A single phenylalanine, the only aromatic residue at our site on carbamate kinase, sits on a strand flanked by helices. We follow a minibinder that lies against that strand as a script mutates it, each round starting from the best design so far, the incumbent. All the structures and effects here come from computation, and none is measured in an experiment.

Our target: MVDKDLTGSLLAAAVGAETFLILTDVEKAALFYGKENQRDIDEMSVSEAERYIKEGHFGKGSMEPKVLAAVRFVRAGGRTAIITSLDKAVTAVEGGAGTRVIN

Our starting binder: SSIAIRFEGYSADFFEEVLRENREKFSEEEARYLERQIELNREILPEGASSILIGGKGFPGVLSNKKDLLEFMSRFVSAILEKRNQ

Backbone model:
Amino acid sequence: MVDKDLTGSLLAAAVGAETFLILTDVEKAALFYGKENQRDIDEMSVSEAERYIKEGHFGKGSMEPKVLAAVRFVRAGGRTAIITSLDKAVTAVEGGAGTRVIN
Amino acid sequence: SSIAIRFEGYSADFFEEVLRENREKFSEEEARYLERQIELNREILPEGASSILIGGKGFPGVLSNKKDLLEFMSRFVSAILEKRNQ
Repeated sequence: MVDKDLTGSLLAAAVGAETFLILTDVEKAALFYGKENQRDIDEMSVSEAERYIKEGHFGKGSMEPKVLAAVRFVRAGGRTAIITSLDKAVTAVEGGAGTRVIN
Repeated sequence: SSIAIRFEGYSADFFEEVLRENREKFSEEEARYLERQIELNREILPEGASSILIGGKGFPGVLSNKKDLLEFMSRFVSAILEKRNQ
């Protein structure tokens, strides 16, 4: 079965989208997910995101695939990927919500 | 600028119902654009993956400025939220 998040990022890049908006059930990705020192991420570079994945900050069956999809979109030439919740989608495009992933 | 949106957990069938139930909120041009996007999701994306391109090639020309693109996005997203809450 093809990874749905990965397929979406490749399709977005192939059609030339400048922004890739990933709508899920939480507003932001977080460092130290599930731990006492958990904190939300407003913005991270693709290099930071890759390091956070390697360090195990995100849930493997939940947020990690979405962060990886965002990284792949930006590395494929996309300007910005954003992870947020459905109810914050418009706010996030305007810059007021979500986690941004940029080069 | 163009925005590709991935809606996790929503099927093309779900979006078809959203459009049908909210048809009066969209012009004929907008509705045809959404119908094409939904059809493309069925043809080329894995089951359960949905991606809507806003402001890209083929987007209705009357909605080409940034404000109108965001307003179109807002109408579509609001319709999805309303149906989800049913």

The binder's first strand pairs with the target's backbone from E18 to L23. Its second strand and nearby residues face the target helix running from K4 to V15, while its third helix covers target L86 to V93. Mutations always refer to the binder.

## Round 1

We begin with R6K, E8R and S51Y, a combination predicted to be strongly deleterious. On the first strand, position 6 loses its salt bridge to target D5, and position 8 trades target K66 for D25. Y51, on the second strand, reaches target G8 and F20. Putting a positive charge where K66 had an acidic partner may be costly, though the three effects cannot be separated.

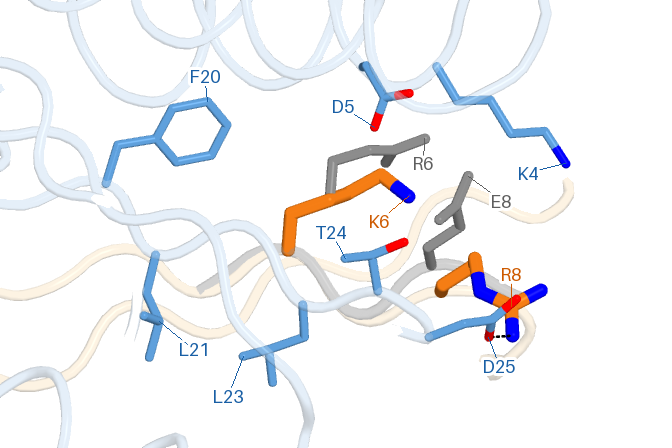
R6K and E8R near target D5, F20 and D25, with old side chains in gray, new ones in orange and target residues in blue. Only one of the repeated predictions is pictured each time, with dashes for its possible hydrogen bonds; only those that persist from model to model count as bonds in the text.

## Round 2

Next come S2D, I3Q and G48D, also predicted to be strongly deleterious. Binder position 2 loses a hydrogen bond to the backbone of target E18, and polar Q3 gives up isoleucine's hydrophobic contact with target V93. These losses plausibly outweigh the new salt bridge from loop residue D48 to target K4.

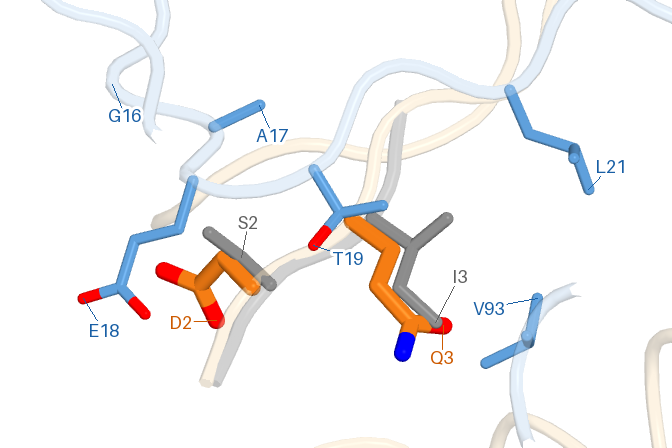
S2D and I3Q with target E18, T19 and V93.

## Round 3

S1M, R6E and G48D together are predicted to be beneficial. The binder's M1 now rests on target V93, while its I3 shifts from V93 to L21. E6 keeps the backbone pairing but replaces a salt bridge with a like charge near target D5, and D48 finds no stable partner. The contacts do not readily explain the gain. All three mutations carry forward into the new incumbent.

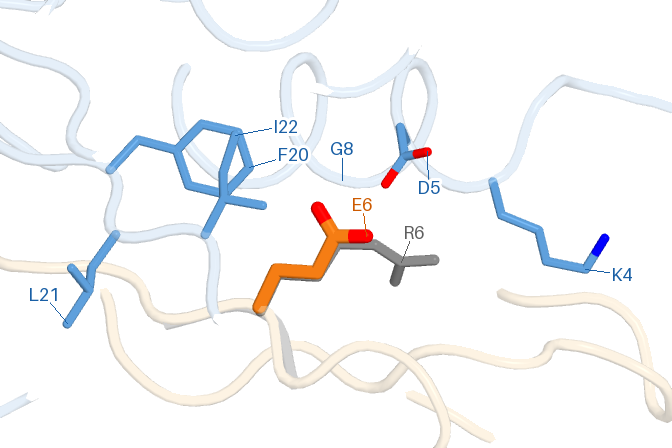
R6E beside target K4, D5 and F20.

## Round 4

For F7Y, K57L and L70P, the prediction is deleterious. Y7 still meets target L23 and L86, but L57 exchanges backbone hydrogen bonding with target V15 for packing. P70 loses target V90 and V93, and proline may also disturb the binder's third helix.

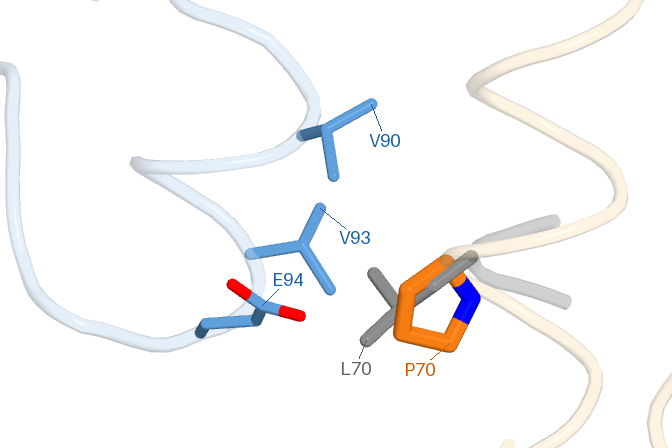
L70P opposite target V90, V93 and E94.

## Round 5

Now we try E8D, S51V and L53P, and the set is predicted to be beneficial. The shorter D8 keeps its links to target L23, T24 and K66 and adds a salt bridge to K4. On the second strand, V51 gains a hydrophobic contact with target L11, as position 53 moves from L11 to V15. Pairing with both lysines and covering more of the helix could each help. This design becomes the incumbent, with all three mutations.

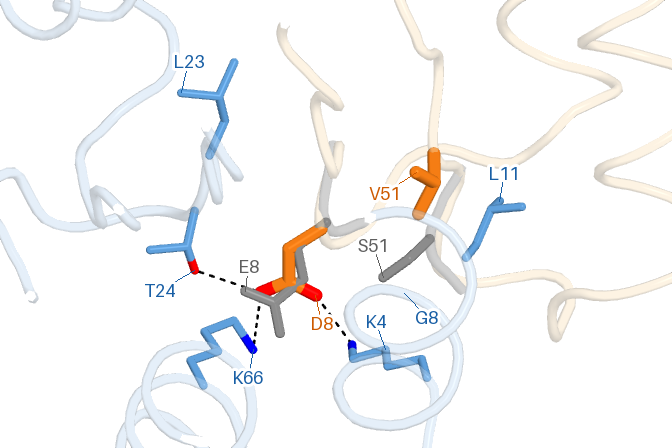
E8D and S51V with target K4, L11, T24 and K66.

## Round 6

E6W, I80V and L81W are predicted to be strongly deleterious. W6 spreads onto target K4 and G8, but the binder's D8 loses its hydrogen bonds to target L23 and T24. In the third helix, V80 keeps target L86 while W81 loses D87. The bulky ring at position 6 may be displacing the end of the strand.

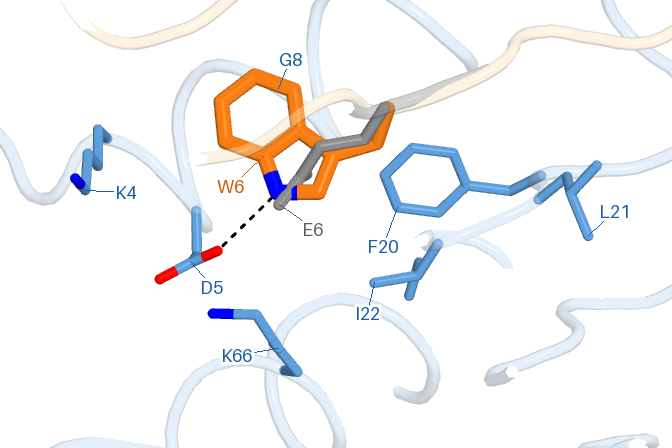
E6W among target K4, D5, G8 and F20.

## Round 7

With E6R, Y10W and V77I, we again get a strongly deleterious prediction. R6 restores the salt bridge to target D5, and I77 adds target A89. However, loop residue W10 only grazes target L86, and binder D8 lets go of target T24. An attractive charge pair does not guarantee a better design.

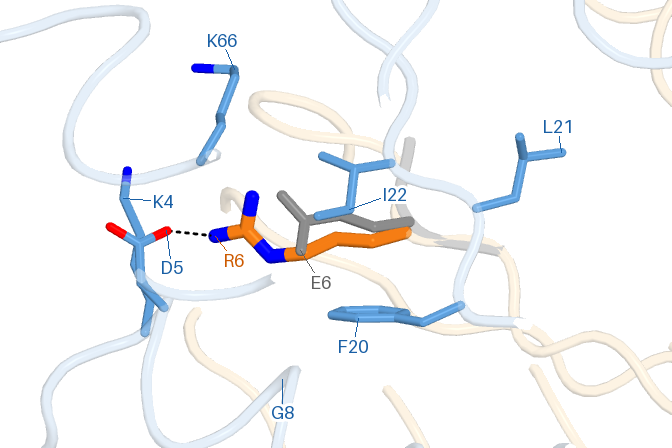
E6R near target D5, F20 and I22.

## Round 8

The trio S2G, F7L and L81Y is predicted to be strongly deleterious. G2 lacks serine's extra hydrogen bond to target E18. L7 keeps target L23 but no longer reaches L86, which binder Y10 also leaves. Since Y81 retains its predecessor's partners, the losses along the first strand are likelier causes.

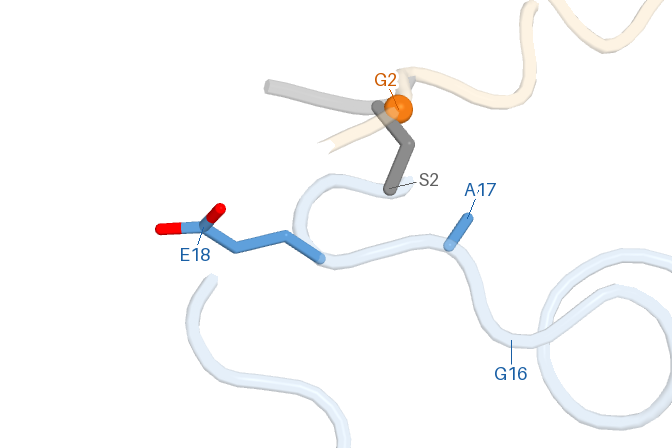
S2G alongside target G16, A17 and E18.

## Round 9

A strongly deleterious effect is predicted for A4W, E6N and M73V. Alanine at binder position 4 sat against target A12. Tryptophan also reaches L11 and V15, but the binder's V51 and P53 lose those same partners, suggesting crowding. N6 hydrogen-bonds to target D5, while the shorter V73 gives up target A89 and V93.

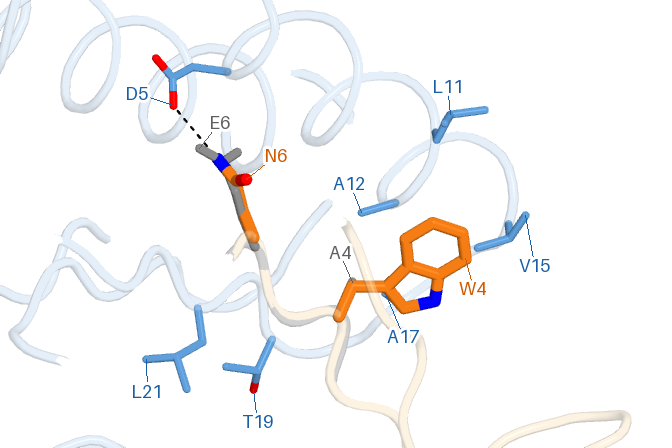
E6N and A4W with target D5, L11, A12 and V15.

## Round 10

E6I, G55N and L70V prove strongly deleterious in the prediction. I6 keeps target F20 and I22 but leaves D5, and N55, like the glycine before it, has no lasting partner. Binder V70 and I3 both lose target V93, and binder D8 loses target T24. The interface seems to loosen at both ends.

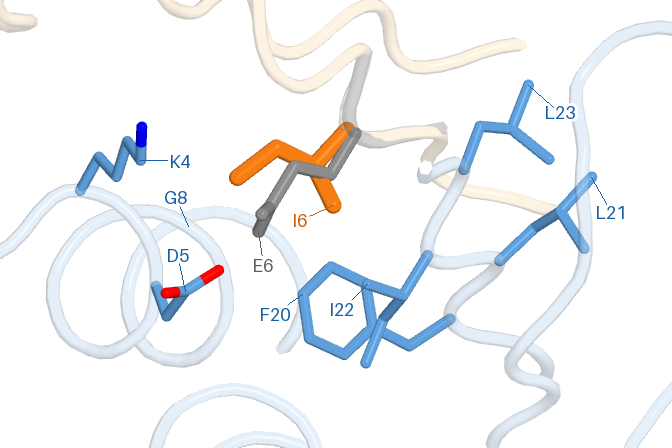
I6 replacing glutamate in E6I, beside target D5, F20 and I22.

## Round 11

Shortening three side chains through A4G, E6D and L45A is predicted to be strongly deleterious. G4 loses target A12, D6 stops packing against target D5, and loop residue A45 only brushes target T7. Binder D8 also slips from target T24. Lost packing, and glycine's flexibility within a strand, are plausible costs.

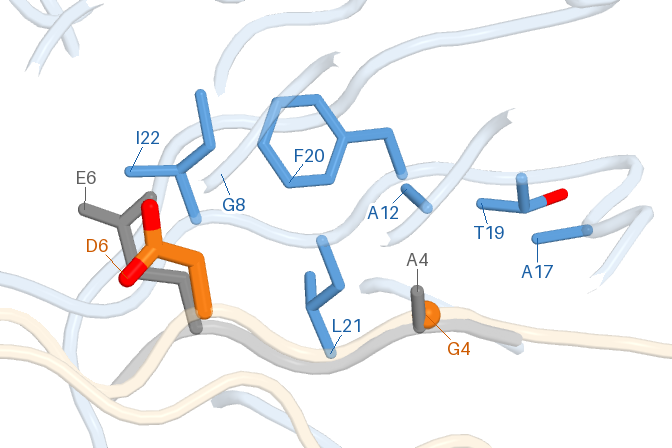
E6D and A4G with target A12, F20 and I22.

## Round 12

The prediction for S2D, P53A and L81M is deleterious. D2 touches target A17 but again forfeits serine's hydrogen bond to E18. A53 scarcely reaches target V15, and although M81 keeps target L86 and D87, binder Y10 leaves L86. Several small losses may add up.

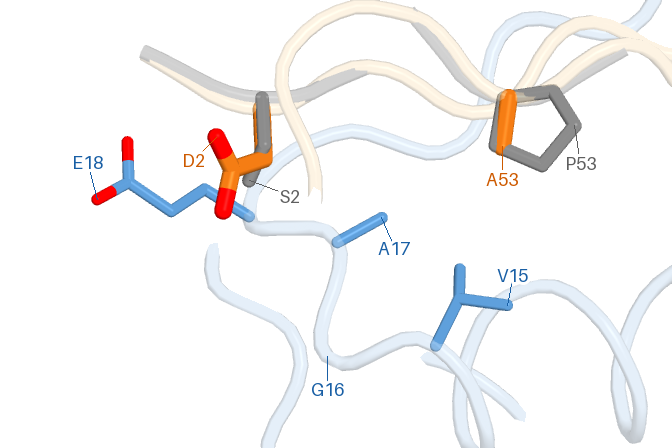
S2D and P53A with target V15, A17 and E18.

## Round 13

F7V, D8N and V77S are predicted to be strongly deleterious. Neutral N8 can hydrogen-bond to target D5 and K66, but both salt bridges disappear. Meanwhile, binder V7 and Y10 lose target L86, and the small, polar S77 hardly meets it. The design thus gives up charge pairing and hydrophobic cover at once.

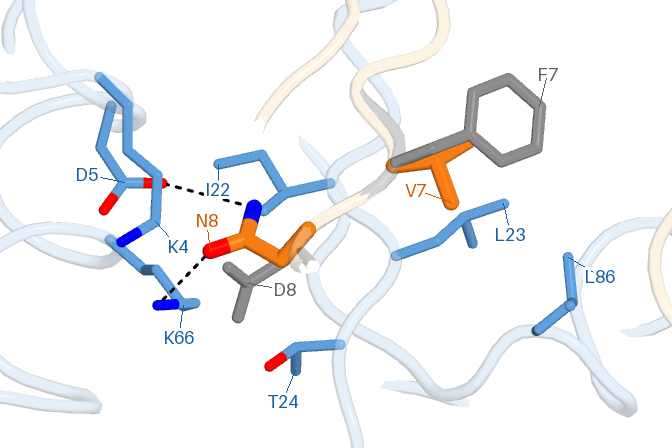
D8N and F7V with target K4, L23, K66 and L86.

## Round 14

We turn to E6Q, V77I and I80W, which are predicted to be neutral. Q6 replaces the like-charge encounter with a hydrogen bond to target D5 but loses I22. I77 moves from target L86 to A89, while W80 stays on L86. Gains and losses may cancel, and we keep the incumbent.

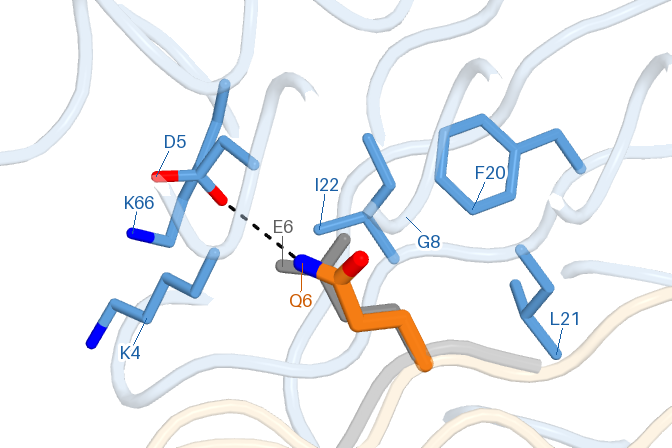
E6Q near target D5, F20 and I22.

## Round 15

A neutral effect is also predicted for Y10F, S74A and R84M. F10 has only a faint contact with target L86, where tyrosine packed against it. Positions 74 and 84, in the third helix, merely skim target V90 and L86 before and after. These look like peripheral positions, and the incumbent stays.

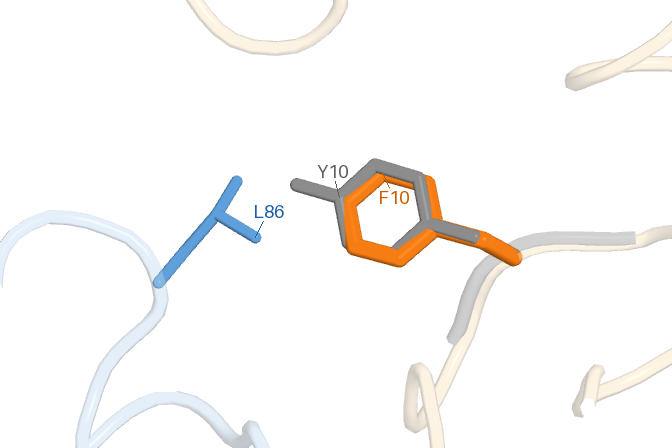
Y10F next to target L86.

## Round 16

L45N, V51L and L70I are predicted to be strongly deleterious. Polar N45 leaves target T7, and I70 keeps target V93 but loses E94. The larger L51 adds target G8 and F20, while binder P46 loses target K4. A poorer fit along the target helix may be responsible.

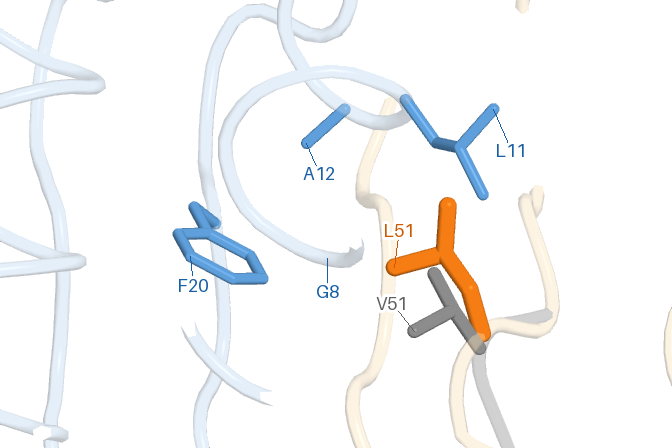
V51L among target G8, L11 and F20.

## Round 17

For A4E, I44V and L81F, we see a strongly deleterious prediction. E4 places a charge against the nonpolar target L11 and A12, and binder V51 and P53 lose their hold on that helix, as they did with tryptophan here. V44 drops a marginal contact with target T7, and F81 keeps its partners. Position 4 appears to have little spare room.

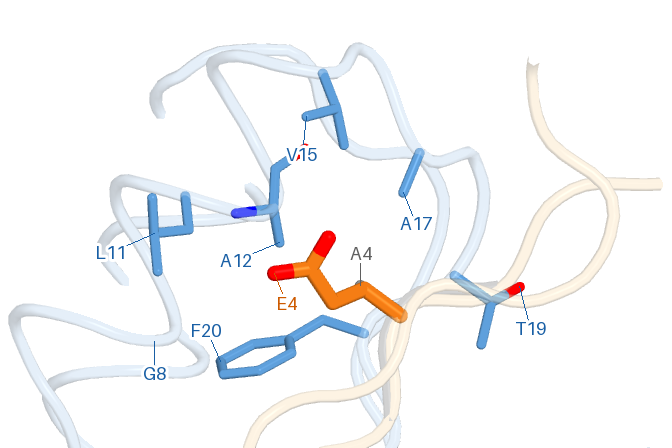
A4E facing target L11, A12 and V15.

## Round 18

D8E, D48G and V77L are predicted to be deleterious. E8 still pairs with target K4 and K66 but loses its backbone hydrogen bonding to L23, hinting that length matters alongside charge. G48 removes the salt bridge that D48 makes to target K4 in the incumbent, and L77 sits only loosely on target L86.

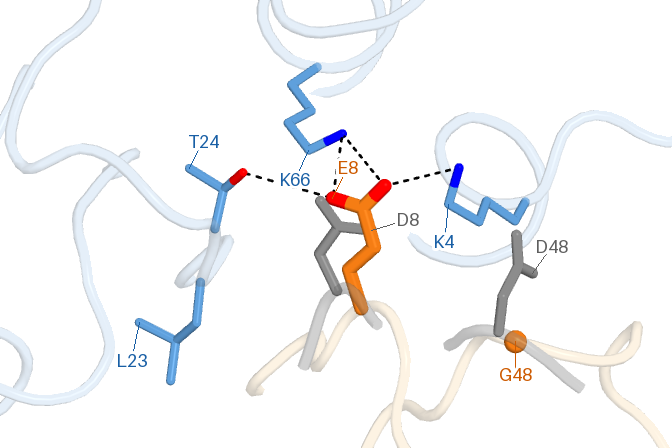
D8E and D48G with target K4, L23 and K66.

## What the target wants

The best design overall comes from round 5 and carries S1M, R6E, E8D, G48D, S51V and L53P. Its interface is modelled with confidence and predicted to be far better than the starting one.

Its sequence: MSIAIEFDGYSADFFEEVLRENREKFSEEEARYLERQIELNREILPEDASVIPIGGKGFPGVLSNKKDLLEFMSRFVSAILEKRNQ

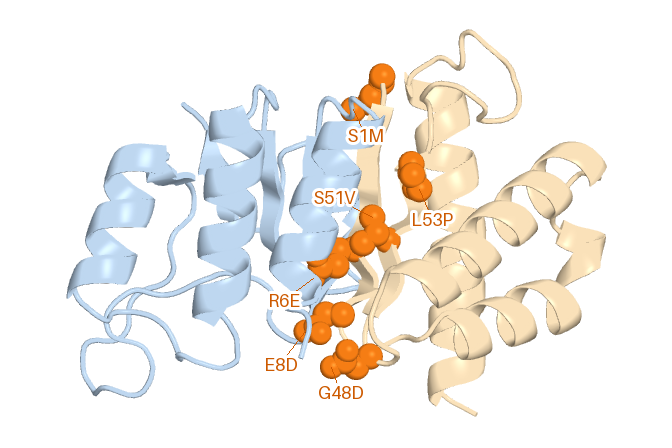
The final complex, with the target in pale blue, the binder in pale orange and side chains that differ from the start as orange spheres.

Because mutations always came in groups, our preferences for single positions are inferences. The predictions favor a binder strand paired with target E18 to L23, with serine at position 2, hydrophobic residues at 3 and 5, alanine at 4 and phenylalanine at 7. Position 6, over target F20, fares best with glutamate or glutamine. They favor aspartate at 8, between target K4 and K66, with another at 48 near K4.

Around that strand, the predictions favor compact nonpolar residues at binder positions 51 and 53 against target L11 and V15, and leucine at 45 against T7. Hydrophobic side chains at 70, 73, 77, 80 and 81 should cover target L86, A89, V90 and V93. They argue against bulk or charge at position 4, losing the acid at 8, proline in the third helix, and smaller side chains that uncover target L86 or V93.